Client: The target is the bacterial endoribonuclease YoeB: MPKVLLSARAFNDFMYWAHNDRKILDKINALLNDIERNGVMNGIGKPERLKHEEGYSRRINDEHRMIYKMKGDVIAVKSCKGHYEDK

The starting nanobody, numbered sequentially, is: QVQLVETGGGLVQPGGSLKLSCAASGSISSIIFMGWYRQAPGKQRELVATMFGSNIIYSEDSVKGRFTISRDNAKNTVYLQMNSLKPEDTAVYYCNAEIRNGKVENYWGQGTQVTVSS

Co-folded model of the target and the binder:
């Protein structure tokens, strides 16, 4: 069972998707489960290491990415709405 | 319509334990989030822990490791086991659920008081 820690931004993004697009929320759930199963650099959503900070990304779709890092076995999500370059 | 009812609050000494329960009743199609927030005197309401599918989501504060969230899907009930309680855990604890019944709706319980004091 994955343990997930959300930043304030990430929590707001989760709530946005819960209210606005269930398919996005379902994809985020799949990414979280995939990270637990396959680690940070293998699996769905084109795993990438971030260039300018500690962490990783997974693509949700063409417009949105989930940005996260690992704290032990805990997935610490920084954001899950918008492009990486926009930050 | 959905109603959330919390039980299990009370007065406990530091180092003690409490188990909170929240039962959801009414017409429930699917639960997106179900979990716990708290509001201490003079503070804003904050996430403690919630369940999202099979994921356990915690706030960034120090409650992880002392508090355990669990769910009984057959009863639409979520639990918060609170161990090693400290005076700073004193708050009103609220059950919250985001539920899809055609559209997404947010429900809050009435709250249960937890007081940790010698």
């Amino acid at each position: 069972m994955p343990k997930v820690l959300l930043s304030a931004r990430a929590f707001n993004d989760f709530m946005y998707w819960a209210h606005n697009d269930r398919k996005i929320l379902d994809k985020i759930n799949a990414l979280l489960n995939d990270i637990e199963r396959n680690g940070v650099m293998n699996g769905i959503g084109k795993p990438e290491r971030l260039k300018h900070e500690e962490g990783y990304s997974r693509r949700i779709n063409d417009e949105h990415r989930m940005i996260y890092k690992m704290k032990g076995d805990v997935i610490a999500v920084k954001s899950c709405k918008g492009h990486y370059e926009d930050k | 319509q959905v109603q959330l009812v919390e039980t299990g609050g009370g007065l406990v000494q530091p180092g003690g334990s409490l188990k909170l329960s929240c039962a959801a009743s009414g017409s429930i199609s699917s639960i997106i989030f179900m979990g716990w927030y708290r509001q201490a005197p003079g503070k804003q309401r904050e996430l403690v822990a919630t369940m999202f599918g099979s994921n356990i989501i915690y706030s960034e504060d120090s409650v992880k490791g002392r508090f355990t969230i669990s769910r009984d899907n057959a009863k639409n009930t979520v639990y918060l086991q609170m161990n090693s309680l400290k005076p700073e855990d004193t708050a009103v604890y609220y059950c919250n659920a985001e539920i899809r019944n055609g559209k997404v709706e947010n429900y809050w319980g009435q709250g249960t008081q937890v007081t940790v004091s010698s």

Consultant: All structures and binding changes here are computed by a model, not measured.

Client: In the binder, CDR1's I32 grazes target A18 and L25. In CDR3, E98 touches target M15 and hydrogen-bonds to H19, while R100 lies against target R22. Is I32→V/E98→W/R100→E an upgrade over the starting design?

Consultant: Yes, a large predicted upgrade, and it becomes the running best. V32 makes little contact, W98 rests on target M15 and H19, and E100 forms a salt bridge with R22. Replacing repulsion with attraction plausibly helps, though this variant cannot separate the three substitutions.

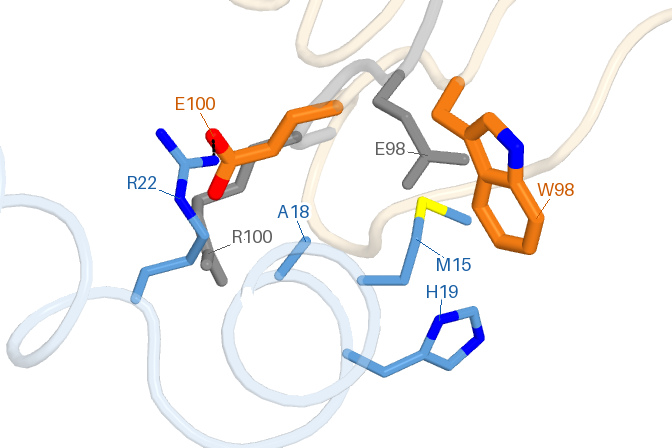
E98→W/R100→E near target M15, A18, H19 and R22, with old side chains gray, new ones orange and target residues blue. Each close-up shows one of several predicted models, with close polar atoms joined by dashes; the text follows the consensus of the predictions, so the two can differ.

Client: In CDR2, F52 touches target F14 and L25, S54 brushes M1, and I56 sits against V4, L6 and F14. How does F52→M/S54→P/I56→L bind compared with the running best?

Consultant: Much more weakly, by prediction, with no reliable placement on the target. Reshaped hydrophobic side chains or proline's backbone constraint could be responsible.

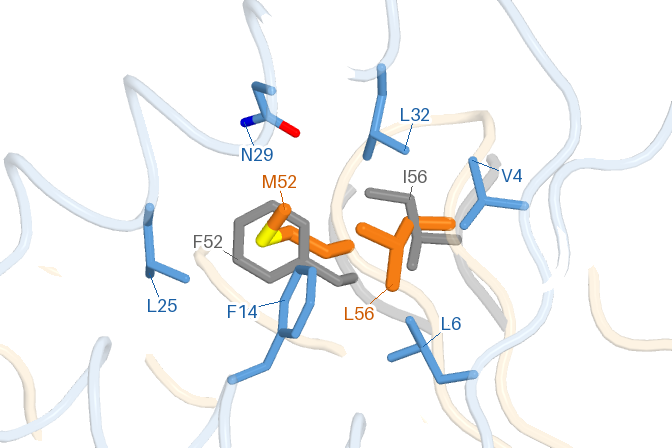
I56→L/F52→M with target V4, L6, F14, L25, N29 and L32.

Client: Beside I56, binder I57 hydrogen-bonds backbone to backbone with target V4 and L6 and touches L5. Y58 covers target L6, S7, A8 and F11. Is I56→V/I57→S/Y58→M a stronger binder?

Consultant: No, it is predicted to bind about as well, so the running best stays. V56 keeps the same partners, S57 loses L5 but retains the backbone bonds, and M58 loses only S7. Backbone pairing with the target's strand probably explains some of this tolerance.

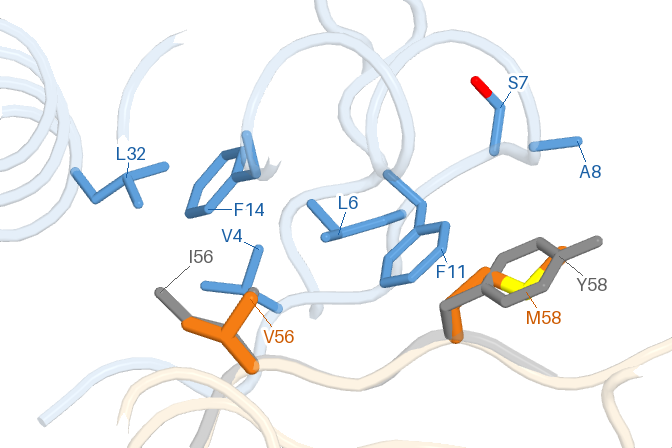
I56→V/Y58→M with target V4, L6, S7, A8, F11, F14 and L32.

Client: Binder E100 holds the salt bridge to target R22. Is the interaction likely to be reinforced by E100→S?

Consultant: No, it is likely to be badly undermined. Serine hardly reaches R22, and the binder shifts, its F33 and T50 leaving target F11. A new hydrogen bond from binder S30 to R22 does not compensate, suggesting that the charge pair anchors the arrangement.

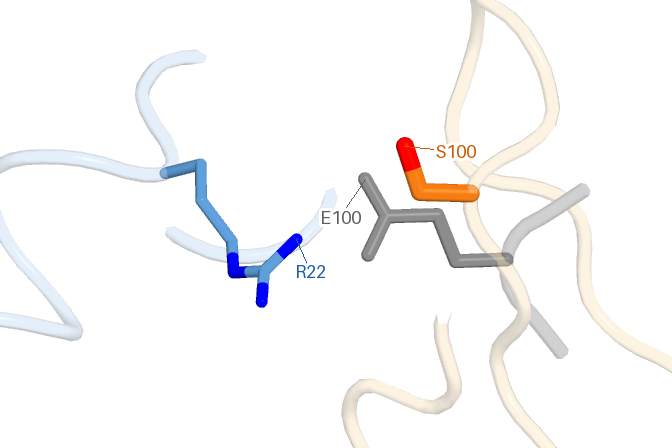
E100→S with target R22.

Client: Binder F52 lies against target F14 and L25. Is F52→E an upgrade?

Consultant: No, a large predicted downgrade, without a dependable binding position. Burying a carboxylate against this hydrophobic patch probably costs too much.

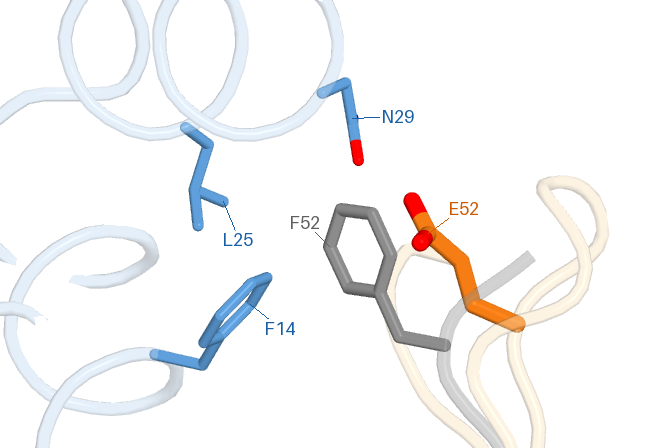
F52→E with target F14, L25 and N29.

Client: CDR1's F33 contacts F11, F14 and M15 on the target's helix. How does the F33→G variant compare?

Consultant: It is predicted to bind far more weakly. Glycine makes no lasting contact, although binder F52 picks up target M15. Removing the side chain probably leaves a gap and loosens the loop.

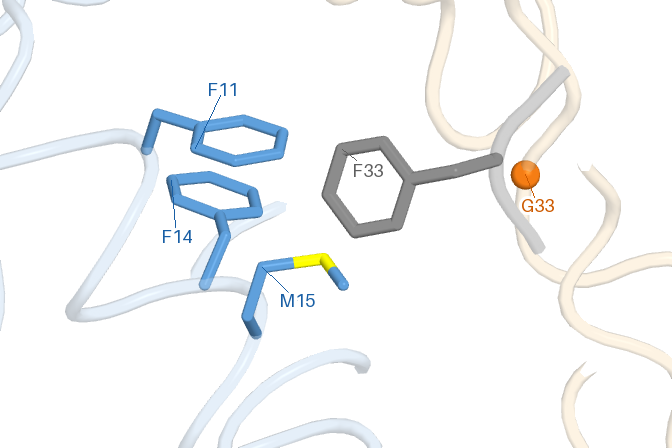
F33→G with target F11, F14 and M15.

Client: Starting from that same ring on the helix, is F33→K a stronger binder?

Consultant: Yes, it is predicted to be stronger and becomes the running best. K33 touches target M15, while binder F52 trades L25 for L6, F11 and M15. Lysine's slender chain may supply contact that glycine cannot, while leaving F52 room to settle.

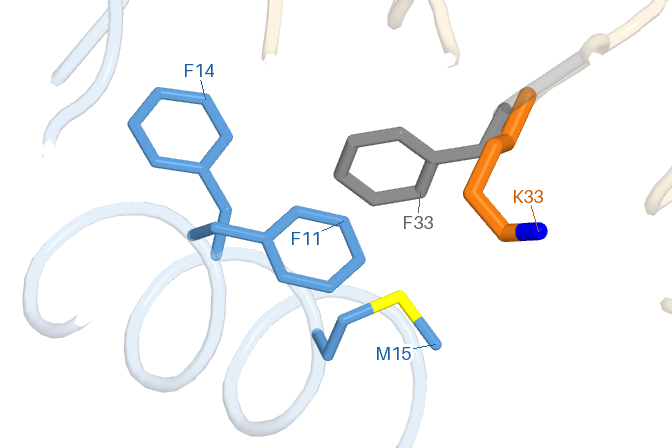
F33→K with target F11, F14 and M15.

Client: Binder Y58 spans target L6, S7, A8 and F11. Is Y58→K likely to reinforce the interaction?

Consultant: No, the model expects it to be severely undermined and finds no trustworthy placement. This mostly nonpolar site accepted methionine alongside other substitutions, so the charge is a likelier problem than losing the ring.

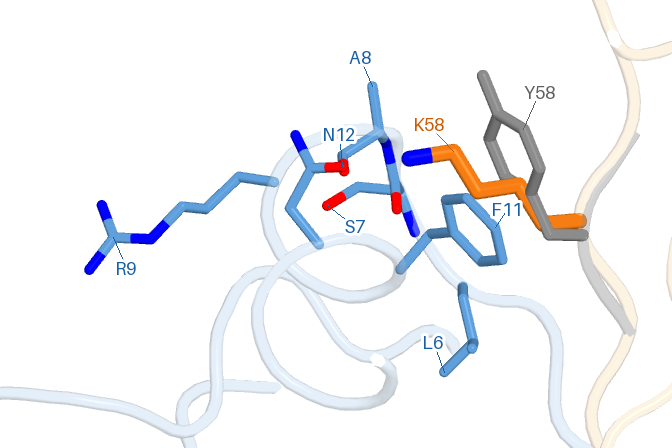
Y58→K, overlaid on the earlier design's pose, with target L6, S7, A8, R9, F11 and N12.

Client: Binder V32 skims target A18 and R22, I57 pairs with the target's strand, and Y58 covers L6 through A8 plus F11. Is V32→I/I57→W/Y58→N an upgrade?

Consultant: No, a steep predicted downgrade. I32 remains peripheral, and W57 keeps the backbone bonds while touching target K3, V4, L5 and V74. N58 hydrogen-bonds to L6's backbone and touches F11 but loses S7 and A8. Reduced hydrophobic cover at 58 may outweigh the added contacts, though no substitution is isolated.

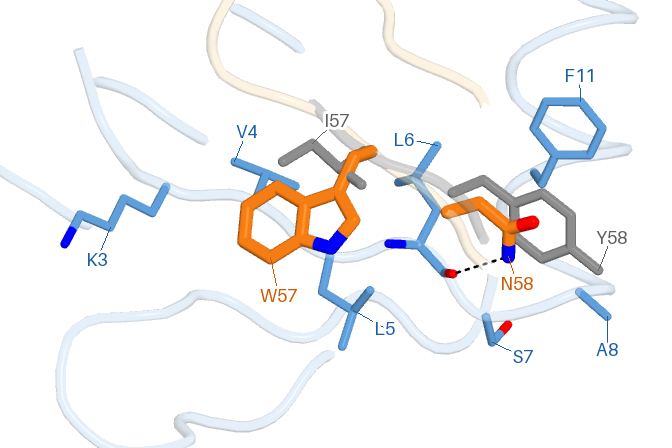
I57→W/Y58→N with target K3 through A8 and F11.

Client: CDR3's W98 now touches target M15, A18 and H19. How does W98→L compare?

Consultant: It is predicted to bind more tightly and becomes the running best. L98 touches only M15, so the contacts do not explain the gain. A smaller hydrophobic side chain may fit more comfortably.

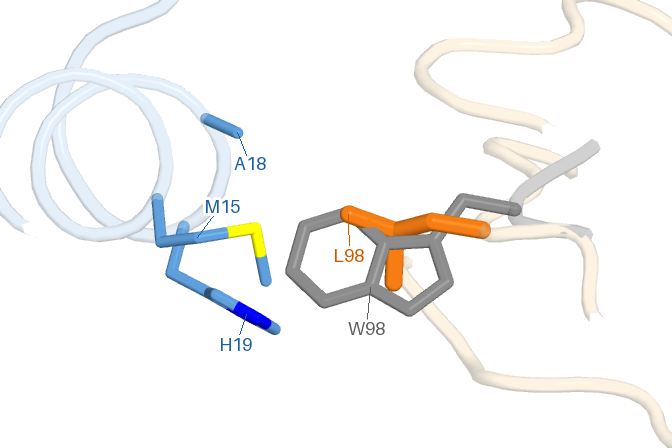
W98→L with target M15, A18 and H19.

Client: Binder F52 now nestles among target L6, F11, F14 and M15. Is F52→Y a stronger binder?

Consultant: No, it is predicted to be much weaker. Y52 retains only F14, and binder L98 loses target M15. The added hydroxyl probably finds neither room nor a partner in this hydrophobic pocket.

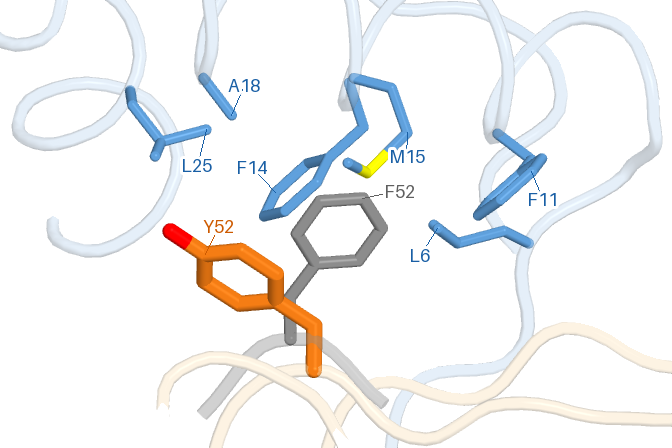
F52→Y with target L6, F11, F14, M15, A18 and L25.

Client: Binder K33 touches target F11 and M15. N55 touches target M1 and hydrogen-bonds to the backbone of P2 and V4, while I57 pairs with V4 and L6. Is K33→Y/N55→T/I57→L likely to reinforce binding?

Consultant: No, it is likely to be greatly undermined. The binder shifts: Y33 moves to target A18, T55 hydrogen-bonds to N29, and L57 touches V4, L6 and F14. Both CDR2 positions lose their backbone bonds, and binder F52 leaves L6 and F11. Disrupted strand pairing is a plausible cause, but which substitution triggers it is unclear.

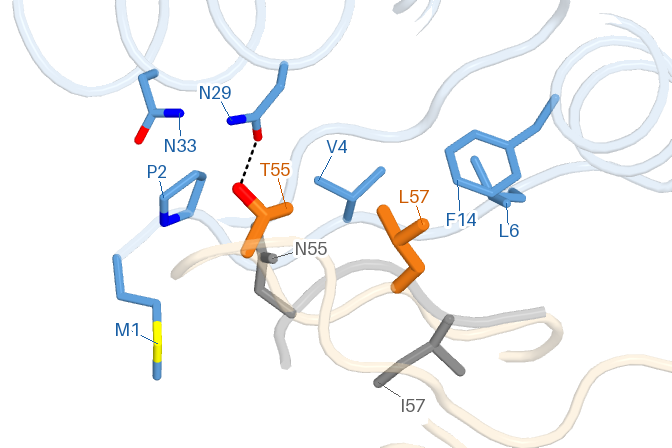
N55→T/I57→L with target M1, P2, V4, L6, F14, N29 and N33.

Client: Binder V32 only grazes target A18 and R22. Is V32→I alone an upgrade?

Consultant: No, a predicted sideways move, so valine stays. I32 leans on R22, apparently too peripheral a contact to matter. This suggests that the drop with V32→I/I57→W/Y58→N came from CDR2.

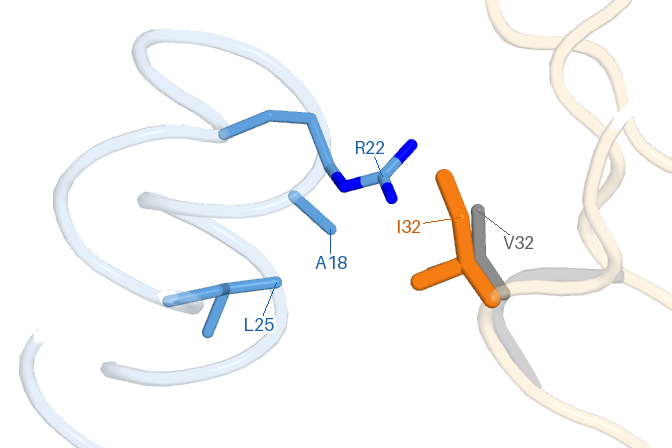
V32→I with target A18, R22 and L25.

Client: Binder Y58 still lies across target L6, S7, A8 and F11. How does Y58→W compare?

Consultant: It is predicted to bind more weakly. W58 keeps L6 and F11 but loses S7 and A8, so the larger ring probably fits this surface less well.

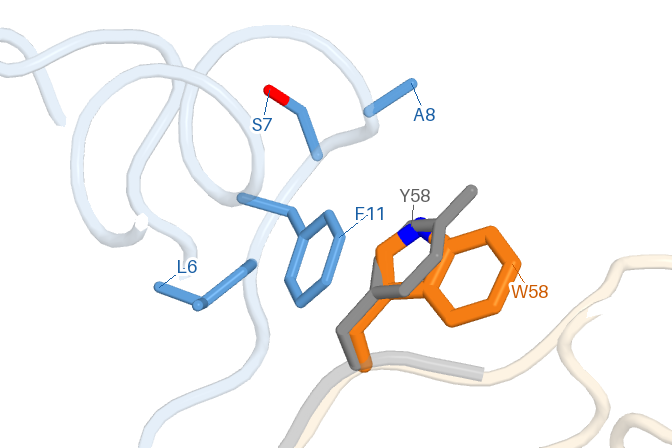
Y58→W with target L6, S7, A8 and F11.

Client: Binder I56 sits among target V4, L6, F14 and L32, L98 touches M15, and V104 touches H19. Is I56→R/L98→I/V104→I a stronger binder?

Consultant: No, it is predicted to be far weaker, and its placement is uncertain. A long, charged arginine in a hydrophobic pocket is the chief suspect, although the CDR3 substitutions may contribute.

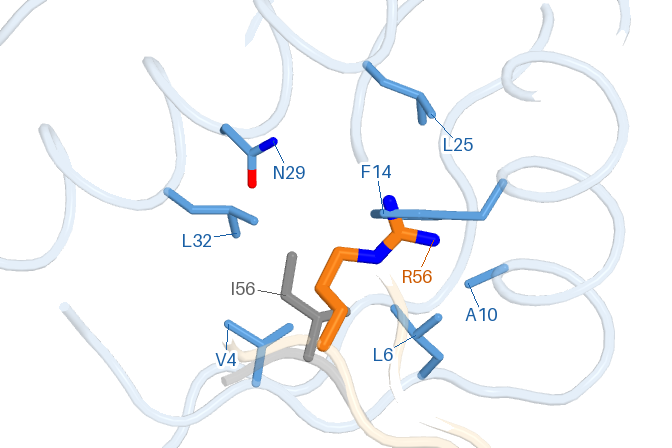
I56→R, overlaid on the earlier design's pose, with target V4, L6, A10, F14, L25, N29 and L32.

Client: In CDR2, T50 touches target F11, I57 pairs with the strand and touches L5, and Y58 covers L6 through A8 plus F11. Is T50→I/I57→T/Y58→F likely to reinforce the interaction?

Consultant: No, it is likely to be heavily undermined. I50 and F58 keep the same partners and T57 keeps the backbone bonds, but the binder loses target L5 and the contact between L98 and M15. These modest differences do not explain so large a drop.

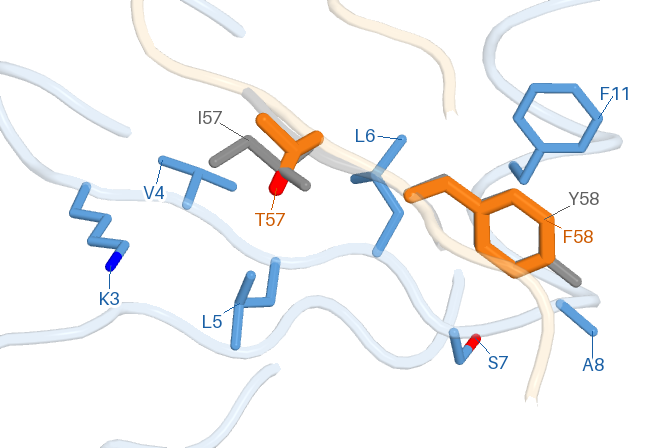
Y58→F/I57→T with target K3 through A8 and F11.

Client: Which design comes out best, and what does this target want?

Consultant: The best carries I32→V/F33→K/E98→L/R100→E. It is predicted to bind far better than the start, with a confidently modelled interface: QVQLVETGGGLVQPGGSLKLSCAASGSISSIVKMGWYRQAPGKQRELVATMFGSNIIYSEDSVKGRFTISRDNAKNTVYLQMNSLKPEDTAVYYCNALIENGKVENYWGQGTQVTVSS

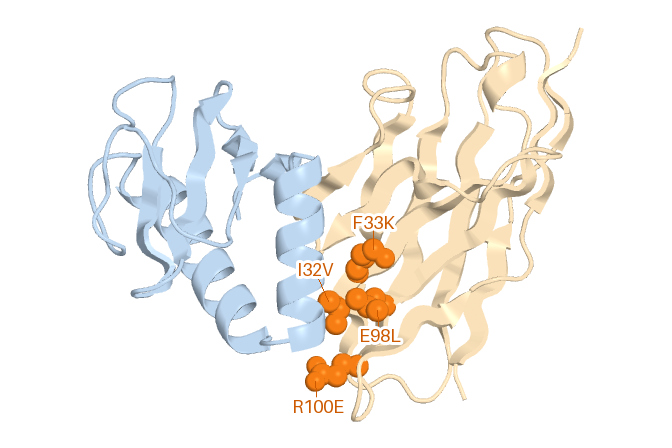
The final complex, with the target pale blue, the binder pale orange and side chains that differ from the start as orange spheres.

Consultant: The predictions favor a CDR2 whose N55 and I57 hydrogen-bond to the target's backbone at P2, V4 and L6, with hydrophobic side chains alongside. They favor phenylalanine at 52 among target L6, F11, F14 and M15, a compact branched residue such as isoleucine at 56, and tyrosine at 58. Valine at 56 and methionine at 58 are tolerated together with serine at 57.

Along the target's helix, they favor lysine over phenylalanine at binder position 33, leucine over tryptophan at 98, and glutamate at 100 to pair with target R22. Position 32 accepts valine or isoleucine.

They argue against charge at 52, 58 and probably 56, a hydroxyl on the ring at 52, tryptophan at 58, glycine at 33, and giving up the salt bridge or the strand pairing.